# Designing a minibinder for a DUF3052 domain-containing protein

Exposed hydrophobic side chains, acidic groups and loop backbone lie close together at this site on a DUF3052 domain-containing protein from Actinomycetes. The chemical problem is to cover the nonpolar surface without stripping water from polar groups and leaving them unpaired.

Target sequence: MSSTAGGGSTQTHGDQQEAATPTGGPAERMGLTRGMVVQELGWDQDTDDALRVAIEDAIDADMVDGDHGNVVDAVVLWWREDDGDLVDGLVDALTDLVGGGSIWLLTPKVGRPQSVDAADIAEAAPIAGLAQTTTATVSKDWAATRLVAPKPPA

Starting binder, a helical design of 92 residues: RERRRREREREEEEERDIENLREKIDYYFYYLMTQLKAYEGDEEFRPIYDEFYEVRKEYGEIDKDDKDELRKILYRLQWINVKYERILEKRR

This is the structural model for those sequences.
């Protein structure tokens, strides 16, 4: 007899309808998986090393830096209020990103030094040509916002 | 033998990168042409329209296999889009 609490004969992991409930590892919640080329921008001493390790474990590779010079599947961008104009940072992050790929914008959470207001992200993303889609709970100190690059229609 | 295989893999990766750049550039030309047409004659958009036209002409002249030239074109188109969007934001 199959479990009724898990939703009869429906899908397995897809039965969880609540995006805010963290059920997989942080890289899984960011949709980062084996075989992806992930670029990391904005690393400094304050970044979340546990998250960085989790991402690299999930993709089974080191993240590439800003000098990679080839197409990437996703970008992880660490951004603090004092890092400058967010639109500039997002345009730079788009350069090597595949069409339809994601920038995961990591900003210090509200209440932390250098936090970035959600309203500022919502304003900058469309100016840079990005669609803000979701957030993910992946770090104690860093908020994660997913911004998606345009993909030409067929 | 192995060196030739690695060279072929690098060439294939470069070709994919170049194709990605061309596709992104083509998207921006299509998108911006469509958007800016509605503002023909609007003085605030004229510098953006003039730069867009200049970039389009330049793209017709560059080597479409030259990744550095493609990245320069893409960068200019991205910034044209930023300027366009900033004007729209102000008018909201």
């Amino acid at each position: 007899m199959s479990s009724t609490a898990g939703g009869g004969s429906t899908q397995t992991h897809g039965d969880q309808q609540e995006a805010a409930t963290p059920t997989g590892g942080p890289a899984e919640r960011m949709g980062l998986t084996r075989g992806m080329v992930v670029q990391e921008l904005g690393w400094d001493q304050d970044t979340d090393d546990a998250l960085r390790v989790a991402i690299e474990d999930a993709i089974d590779a080191d993240m590439v830096d800003g000098d990679h010079g080839n197409v990437v599947d996703a970008v992880v961008l660490w951004w603090r209020e004092d890092d400058g104009d967010l639109v500039d940072g997002l345009v730079d992050a788009l350069t090597d990103l595949v069409g339809g790929g994601s920038i995961w914008l990591l900003t210090p959470k509200v209440g932390r030094p250098q936090s970035v207001d959600a309203a500022d992200i919502a304003e900058a993303a469309p100016i840079a040509g990005l669609a803000q889609t979701t957030t993910a709970t992946v770090s104690k100190d860093w908020a994660a916002t997913r911004l998606v690059a345009p993909k030409p229609p067929a | 033998r192995e060196r030739r295989r690695r060279e072929r893999e690098r060439e294939e990766e470069e070709e994919r990168d170049i194709e990605n750049l061309r596709e992104k550039i083509d998207y921006y030309f299509y998108y911006l042409m469509t958007q800016l047409k509605a503002y023909e004659g609007d003085e605030e958009f004229r510098p953006i329209y003039d730069e867009f036209y200049e970039v389009r002409k330049e793209y017709g002249e560059i080597d479409k296999d030259d990744k550095d030239e493609l990245r320069k074109i893409l960068y200019r188109l991205q910034w044209i889009n930023v300027k366009y969007e900033r004007i729209l934001e102000k008018r909201r």

All structures and outcomes here are computed rather than measured, and come from evaluating the interfaces of predicted complexes. Each variant is compared with the parent sequence, meaning the best design up to that point. Edited positions always belong to the binder, which meets the target through helices 1 and 3.

## Helix 3 and the surface around target I127

V to A at position 82 greatly weakens predicted binding to the target. In the parent sequence, V82 on helix 3 rests against target V87 and I127, whereas the alanine variant cannot be placed reliably on the target. A lone methyl group is probably too small to fill the space between these hydrophobic side chains.

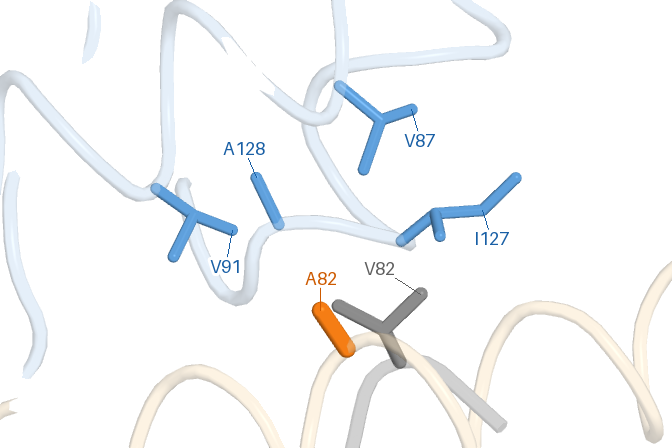
V to A at position 82 beside target V87, V91, I127 and A128, with the old side chain in gray, the new one in orange and target residues in blue. Only one of the repeated predictions is pictured each time, with dashes for its possible hydrogen bonds; the description keeps to bonds found in a majority of the models.

For this binder, V to L at position 82 with E to K at position 89 severely hinders modelled binding. Binder E89 lies near the like-charged target E123, so lysine might be expected to relieve a repulsion, while leucine may be too long for the space beside target V87 and I127. No dependable binding geometry emerges, and the effects of the two edits cannot be separated.

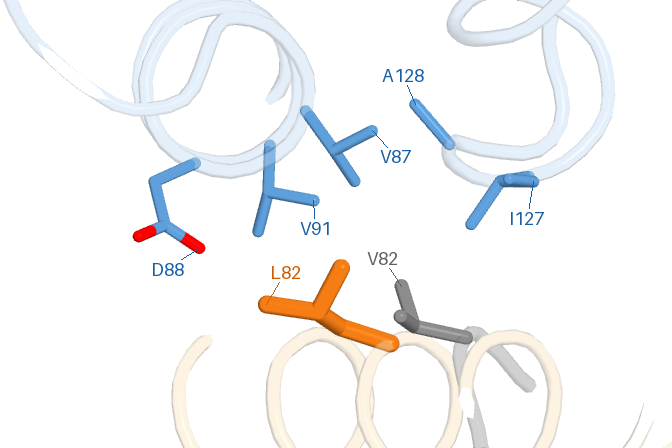
V to L at position 82, with target V87, D88, V91, I127 and A128.

E to I at position 85 seems to hurt predicted binding. Both side chains lie against target I127, and the close approach of binder E89 to target E123 disappears. Neither observation explains the decline, and the starting design remains the parent sequence.

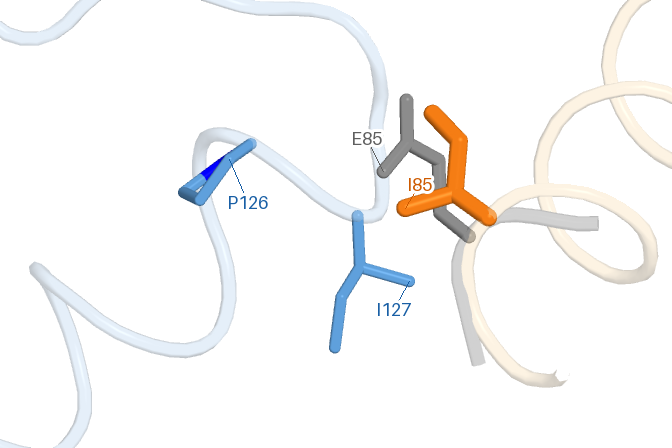
E to I at position 85, with target P126 and I127.

## The target loops and polar rim

Under K to H at position 67 and R to K at position 86, predicted affinity goes down. Binder K67 hydrogen bonds to target N70 and the backbone of target G69, while histidine only grazes G69. Farther along helix 3, R86 forms a salt bridge with target D85 and leans on target I127; lysine loses the bridge and most of that packing. Shorter reach may be the trouble at either position.

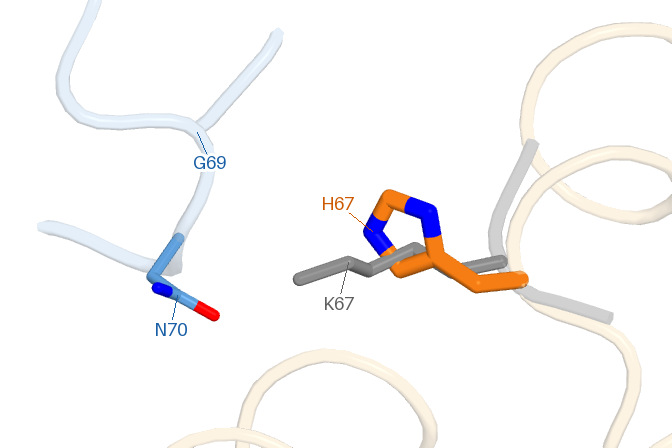
K to H at position 67, with target G69 and N70.

N to I at position 20 with R to E at position 71 greatly weakens computed binding. In the parent sequence, N20 on helix 1 contacts target V71, and R71 on helix 3 forms a salt bridge with target D96. The variant has no trustworthy bound arrangement. Placing one acid opposite another is a plausible cause, although the isoleucine may also contribute.

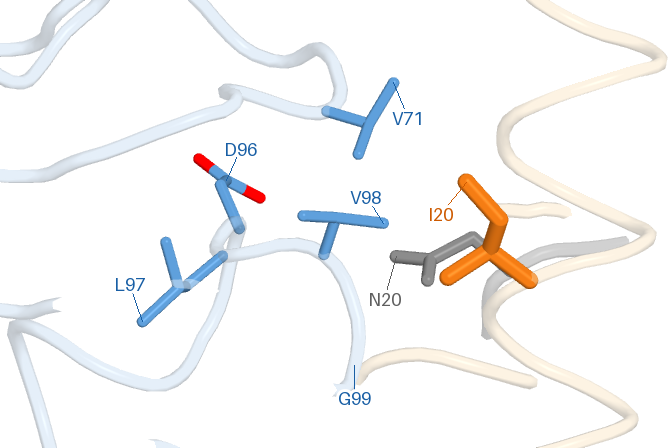
N to I at position 20, laid onto the pose of the parent sequence, with target V71 and D96 through G99.

For this binder, Y to P at position 27 is predicted to hinder binding severely. The ring of binder Y27 lies against target P150 and P152, a common pairing between aromatic residues and prolines, but the variant's position on the target is uncertain. Proline removes that aromatic surface and, lacking a backbone NH, may also distort helix 1.

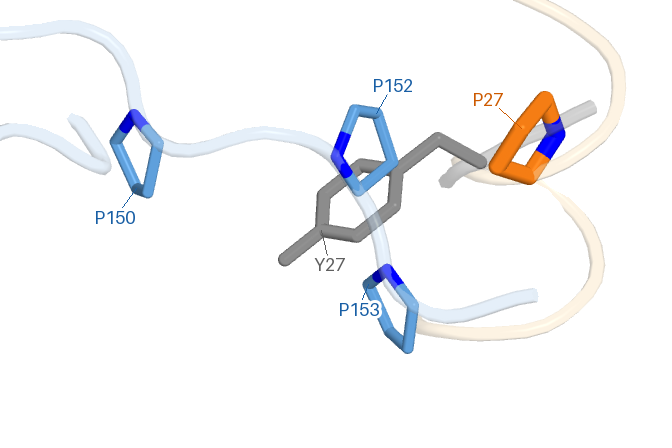
Y to P at position 27, with target P150, P152 and P153.

R to K at position 71 seems to do essentially nothing to modelled binding. Lysine keeps the positive charge and the salt bridge with target D96, and adds a hydrogen bond to the backbone of target G69. The extra bond brings no clear benefit, so the parent sequence keeps arginine.

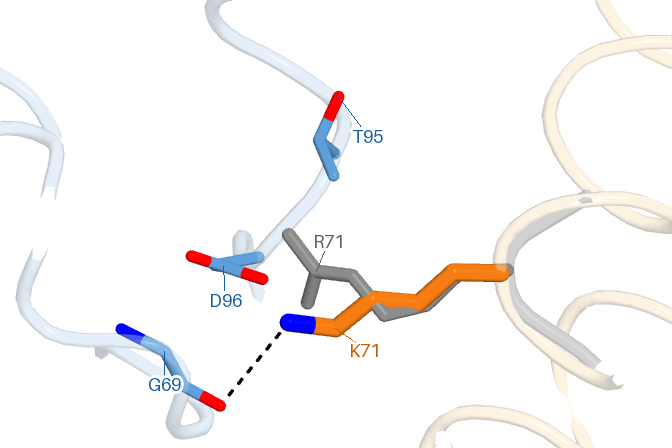
R to K at position 71, with target G69, T95 and D96.

Under D to N at position 17 and E to D at position 85, expected affinity goes down. On helix 1, D17 contacts target N70 and V71 and hydrogen bonds to the V71 backbone. Asparagine keeps that bond and adds others to target N70 and the G69 backbone, but loses the packing against V71. Binder D85 still meets target I127. These contacts do not clearly account for the loss, which could come from either edit.

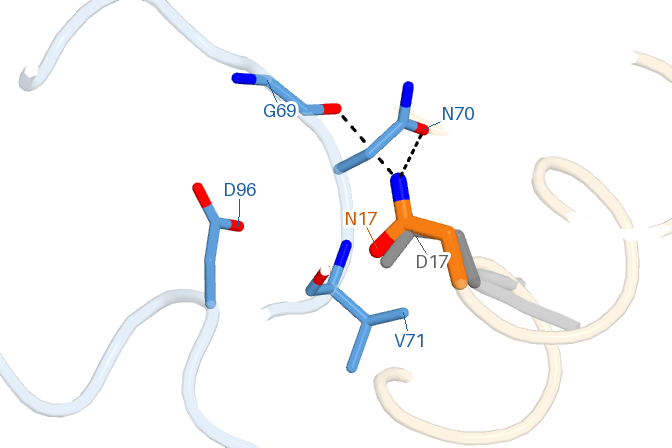
D to N at position 17, with target G69, N70, V71 and D96.

## Between target V87 and I127

V to I at position 82 greatly weakens predicted binding. Isoleucine keeps valine's branching and adds just one carbon, yet the fit against target V87 and I127 gives way to an unreliable complex. Taken with the alanine result, this suggests a space with little tolerance for a change of size in either direction.

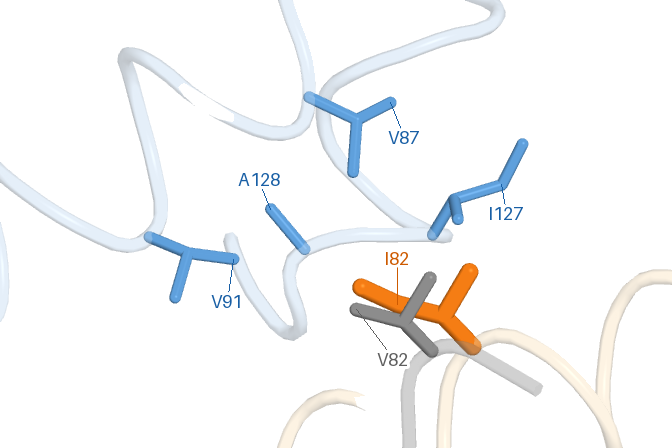
V to I at position 82, with target V87, V91, I127 and A128.

For this binder, V to A at position 82 with R to K at position 86 strongly hinders computed binding. Both original residues contact target I127, with V82 also meeting target V87 and R86 pairing with target D85. The variant again has no convincing placement. Alanine alone has a similarly severe effect, so this says little about lysine, and the parent sequence is still the starting design.

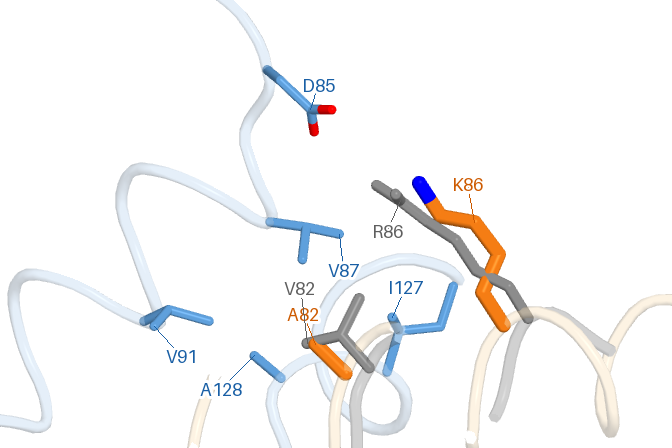
V to A at position 82 and R to K at position 86, with target D85, V87, V91, I127 and A128.

## Helix 1 and the middle of helix 3

D to Y at position 17 with Q to L at position 78 seems to help predicted binding greatly. Tyrosine gives up aspartate's hydrogen bond to the target V71 backbone, spreads across target G69, N70, V71 and D96, and hydrogen bonds to D96. On helix 3, glutamine contacts target V91, whereas leucine reaches target L94 as well. Binder L74 and Y75 gain contacts with target T95 and V91 respectively, while binder K67 loses its hydrogen bonds to the target. Better burial of nonpolar surface may explain the gain, though neither edit is isolated. Both are carried into the new parent sequence.

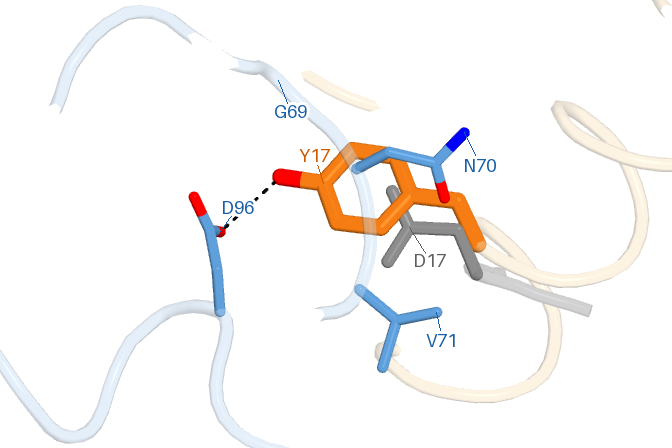
D to Y at position 17, with target G69, N70, V71 and D96.

Under Y to L at position 27, modelled affinity goes down. In this parent sequence, Y27 covers target P150, P152 and P153, while leucine makes no lasting contact. Leucine suits a helix and is hydrophobic, so the missing feature is probably the reach and flat face of the ring.

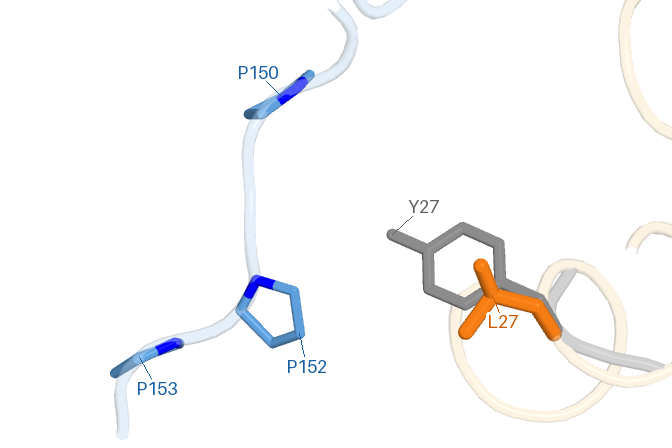
Y to L at position 27, with target P150, P152 and P153.

Y to I at position 28 with Y to F at position 75 weakens predicted binding. Binder Y28 only brushes target P150, and isoleucine loses even that. At position 75, phenylalanine preserves tyrosine's contact with target V91. Such small differences leave the cause unclear, and neither edit is kept.

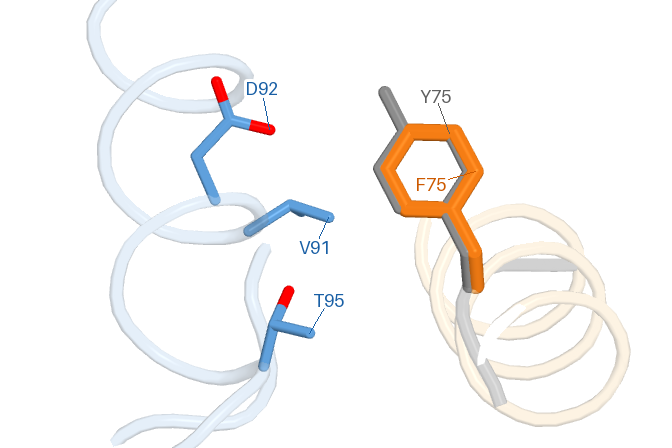
Y to F at position 75, with target V91, D92 and T95.

For this binder, Y to T at position 17 helps computed binding. Threonine drops tyrosine's contacts with target G69 and D96, stays against target N70 and V71, and hydrogen bonds to N70 and the V71 backbone. Binder E13 now hydrogen bonds to target H68 and contacts target N70, and binder K67 recovers its bond to N70. A compact polar side chain may let its neighbours settle against this loop. The parent sequence now carries T17 and L78.

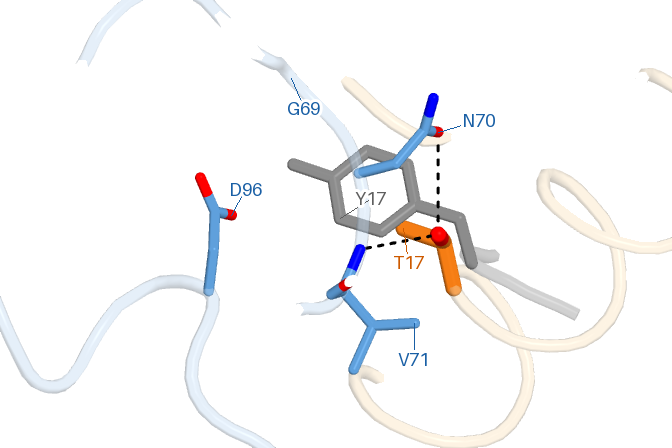
Y to T at position 17, with target G69, N70, V71 and D96.

E to D at position 14 with L to T at position 78 seems to hurt modelled binding. Either acid at position 14 makes only glancing contact with target N70. Threonine at 78 keeps leucine's contact with target V91 but no longer reaches target L94, and binder L74 and E89 lose their packing against target T95 and E123 respectively. The contacts point toward position 78, although that remains an inference from paired edits.

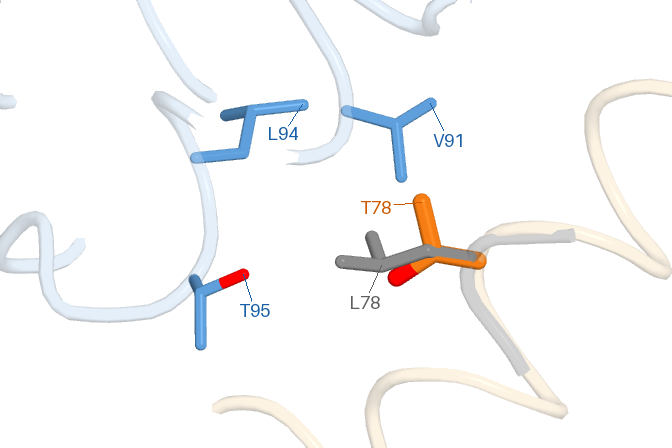
L to T at position 78, with target V91, L94 and T95.

## The target segment from D92 to L97

Under K to N at position 24 and Y to K at position 75, predicted affinity holds roughly steady. On helix 1, K24 hydrogen bonds to the backbone of target L94, T95 and L97, while asparagine reaches only L97. Lysine at 75 keeps tyrosine's contact with target V91, adds one with target T95 and forms a salt bridge with target D92. Gains and losses may cancel, or both may be small. The parent sequence is unchanged.

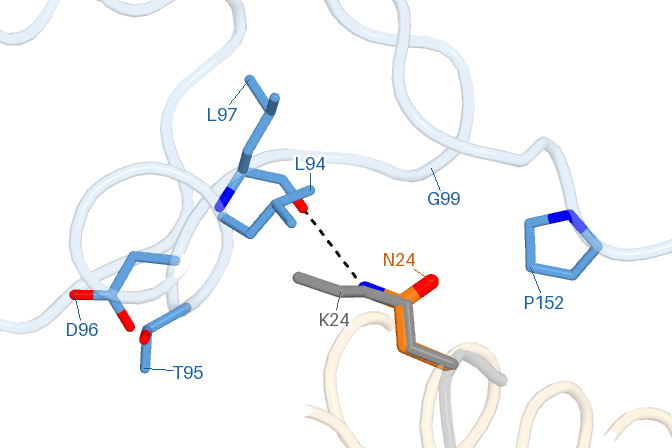
K to N at position 24, with target L94 through L97, G99 and P152.

Y to A at position 49 with R to T at position 71 leaves computed binding about unchanged. Position 49, on helix 2, has no persistent target contact with either residue. Binder R71 pairs with target D96, rests on target T95 and hydrogen bonds to the target G69 backbone. Threonine merely skims T95, and binder L74 loses its contact there too. The salt bridge may be worth little because it competes with water. Neither edit is carried forward.

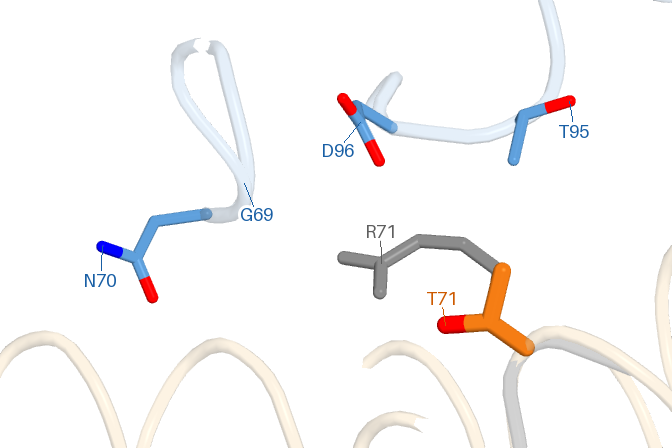
R to T at position 71, with target G69, N70, T95 and D96.

For this binder, Y to K at position 75 alone is predicted to be roughly binding-neutral. Lysine exchanges tyrosine's packing against target V91 for a salt bridge with target D92 and contact with target T95. The two arrangements appear to be of similar value, and tyrosine stays.

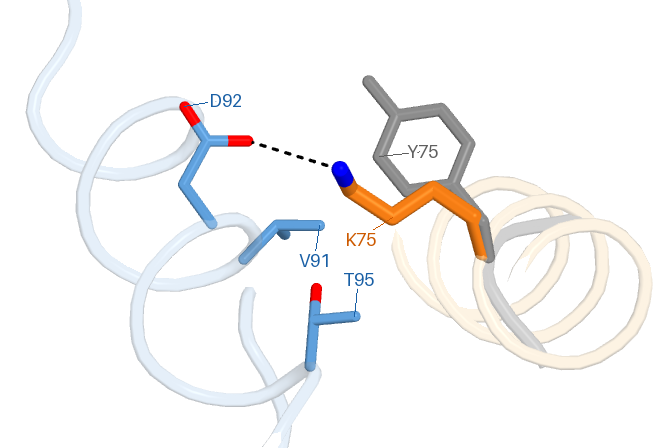
Y to K at position 75, with target V91, D92 and T95.

## The whole interface

The best design overall differs from the start by D to T at position 17 and Q to L at position 78. Its predicted binding is far better, and its interface is modelled with confidence.

Final sequence: RERRRREREREEEEERTIENLREKIDYYFYYLMTQLKAYEGDEEFRPIYDEFYEVRKEYGEIDKDDKDELRKILYRLLWINVKYERILEKRR

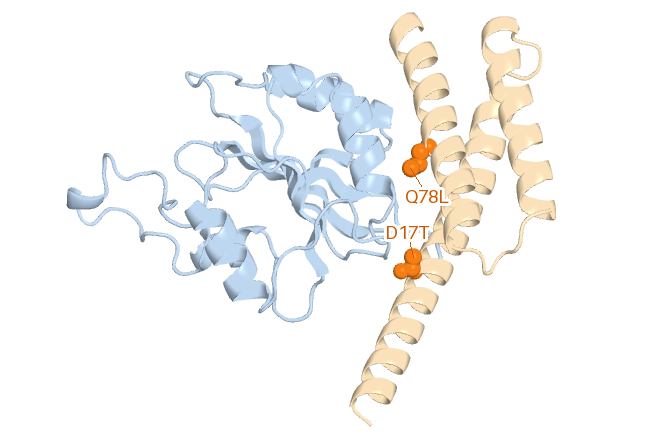
The final complex, with the target in pale blue, the binder in pale orange and the side chains that differ from the start as orange spheres.

The predictions favor a closely fitted hydrophobic face on binder helix 3. Valine at 82 suits target V87 and I127, and leucine at 78, though only edited alongside other positions, spans target V91 and L94. Binder W79 contacts target V87, D88 and V91 but is untested. On helix 1, the predictions favor an aromatic ring at 27 against the target prolines, and the small, polar threonine over tyrosine at 17 beside target N70 and V71.

Polar contacts vary in predicted value. Binder K67 and R86 are worth keeping, since replacing them together is unfavorable. Position 71 accepts lysine and, in a paired edit, threonine, while position 75 accepts tyrosine or lysine. An added hydrogen bond or salt bridge does not by itself promise a gain. The predictions argue against resizing V82, putting proline or leucine at 27, and replacing E85 with isoleucine. With less certainty, because the edits are paired, they also disfavor threonine at 78 and an acid at 71 facing target D96.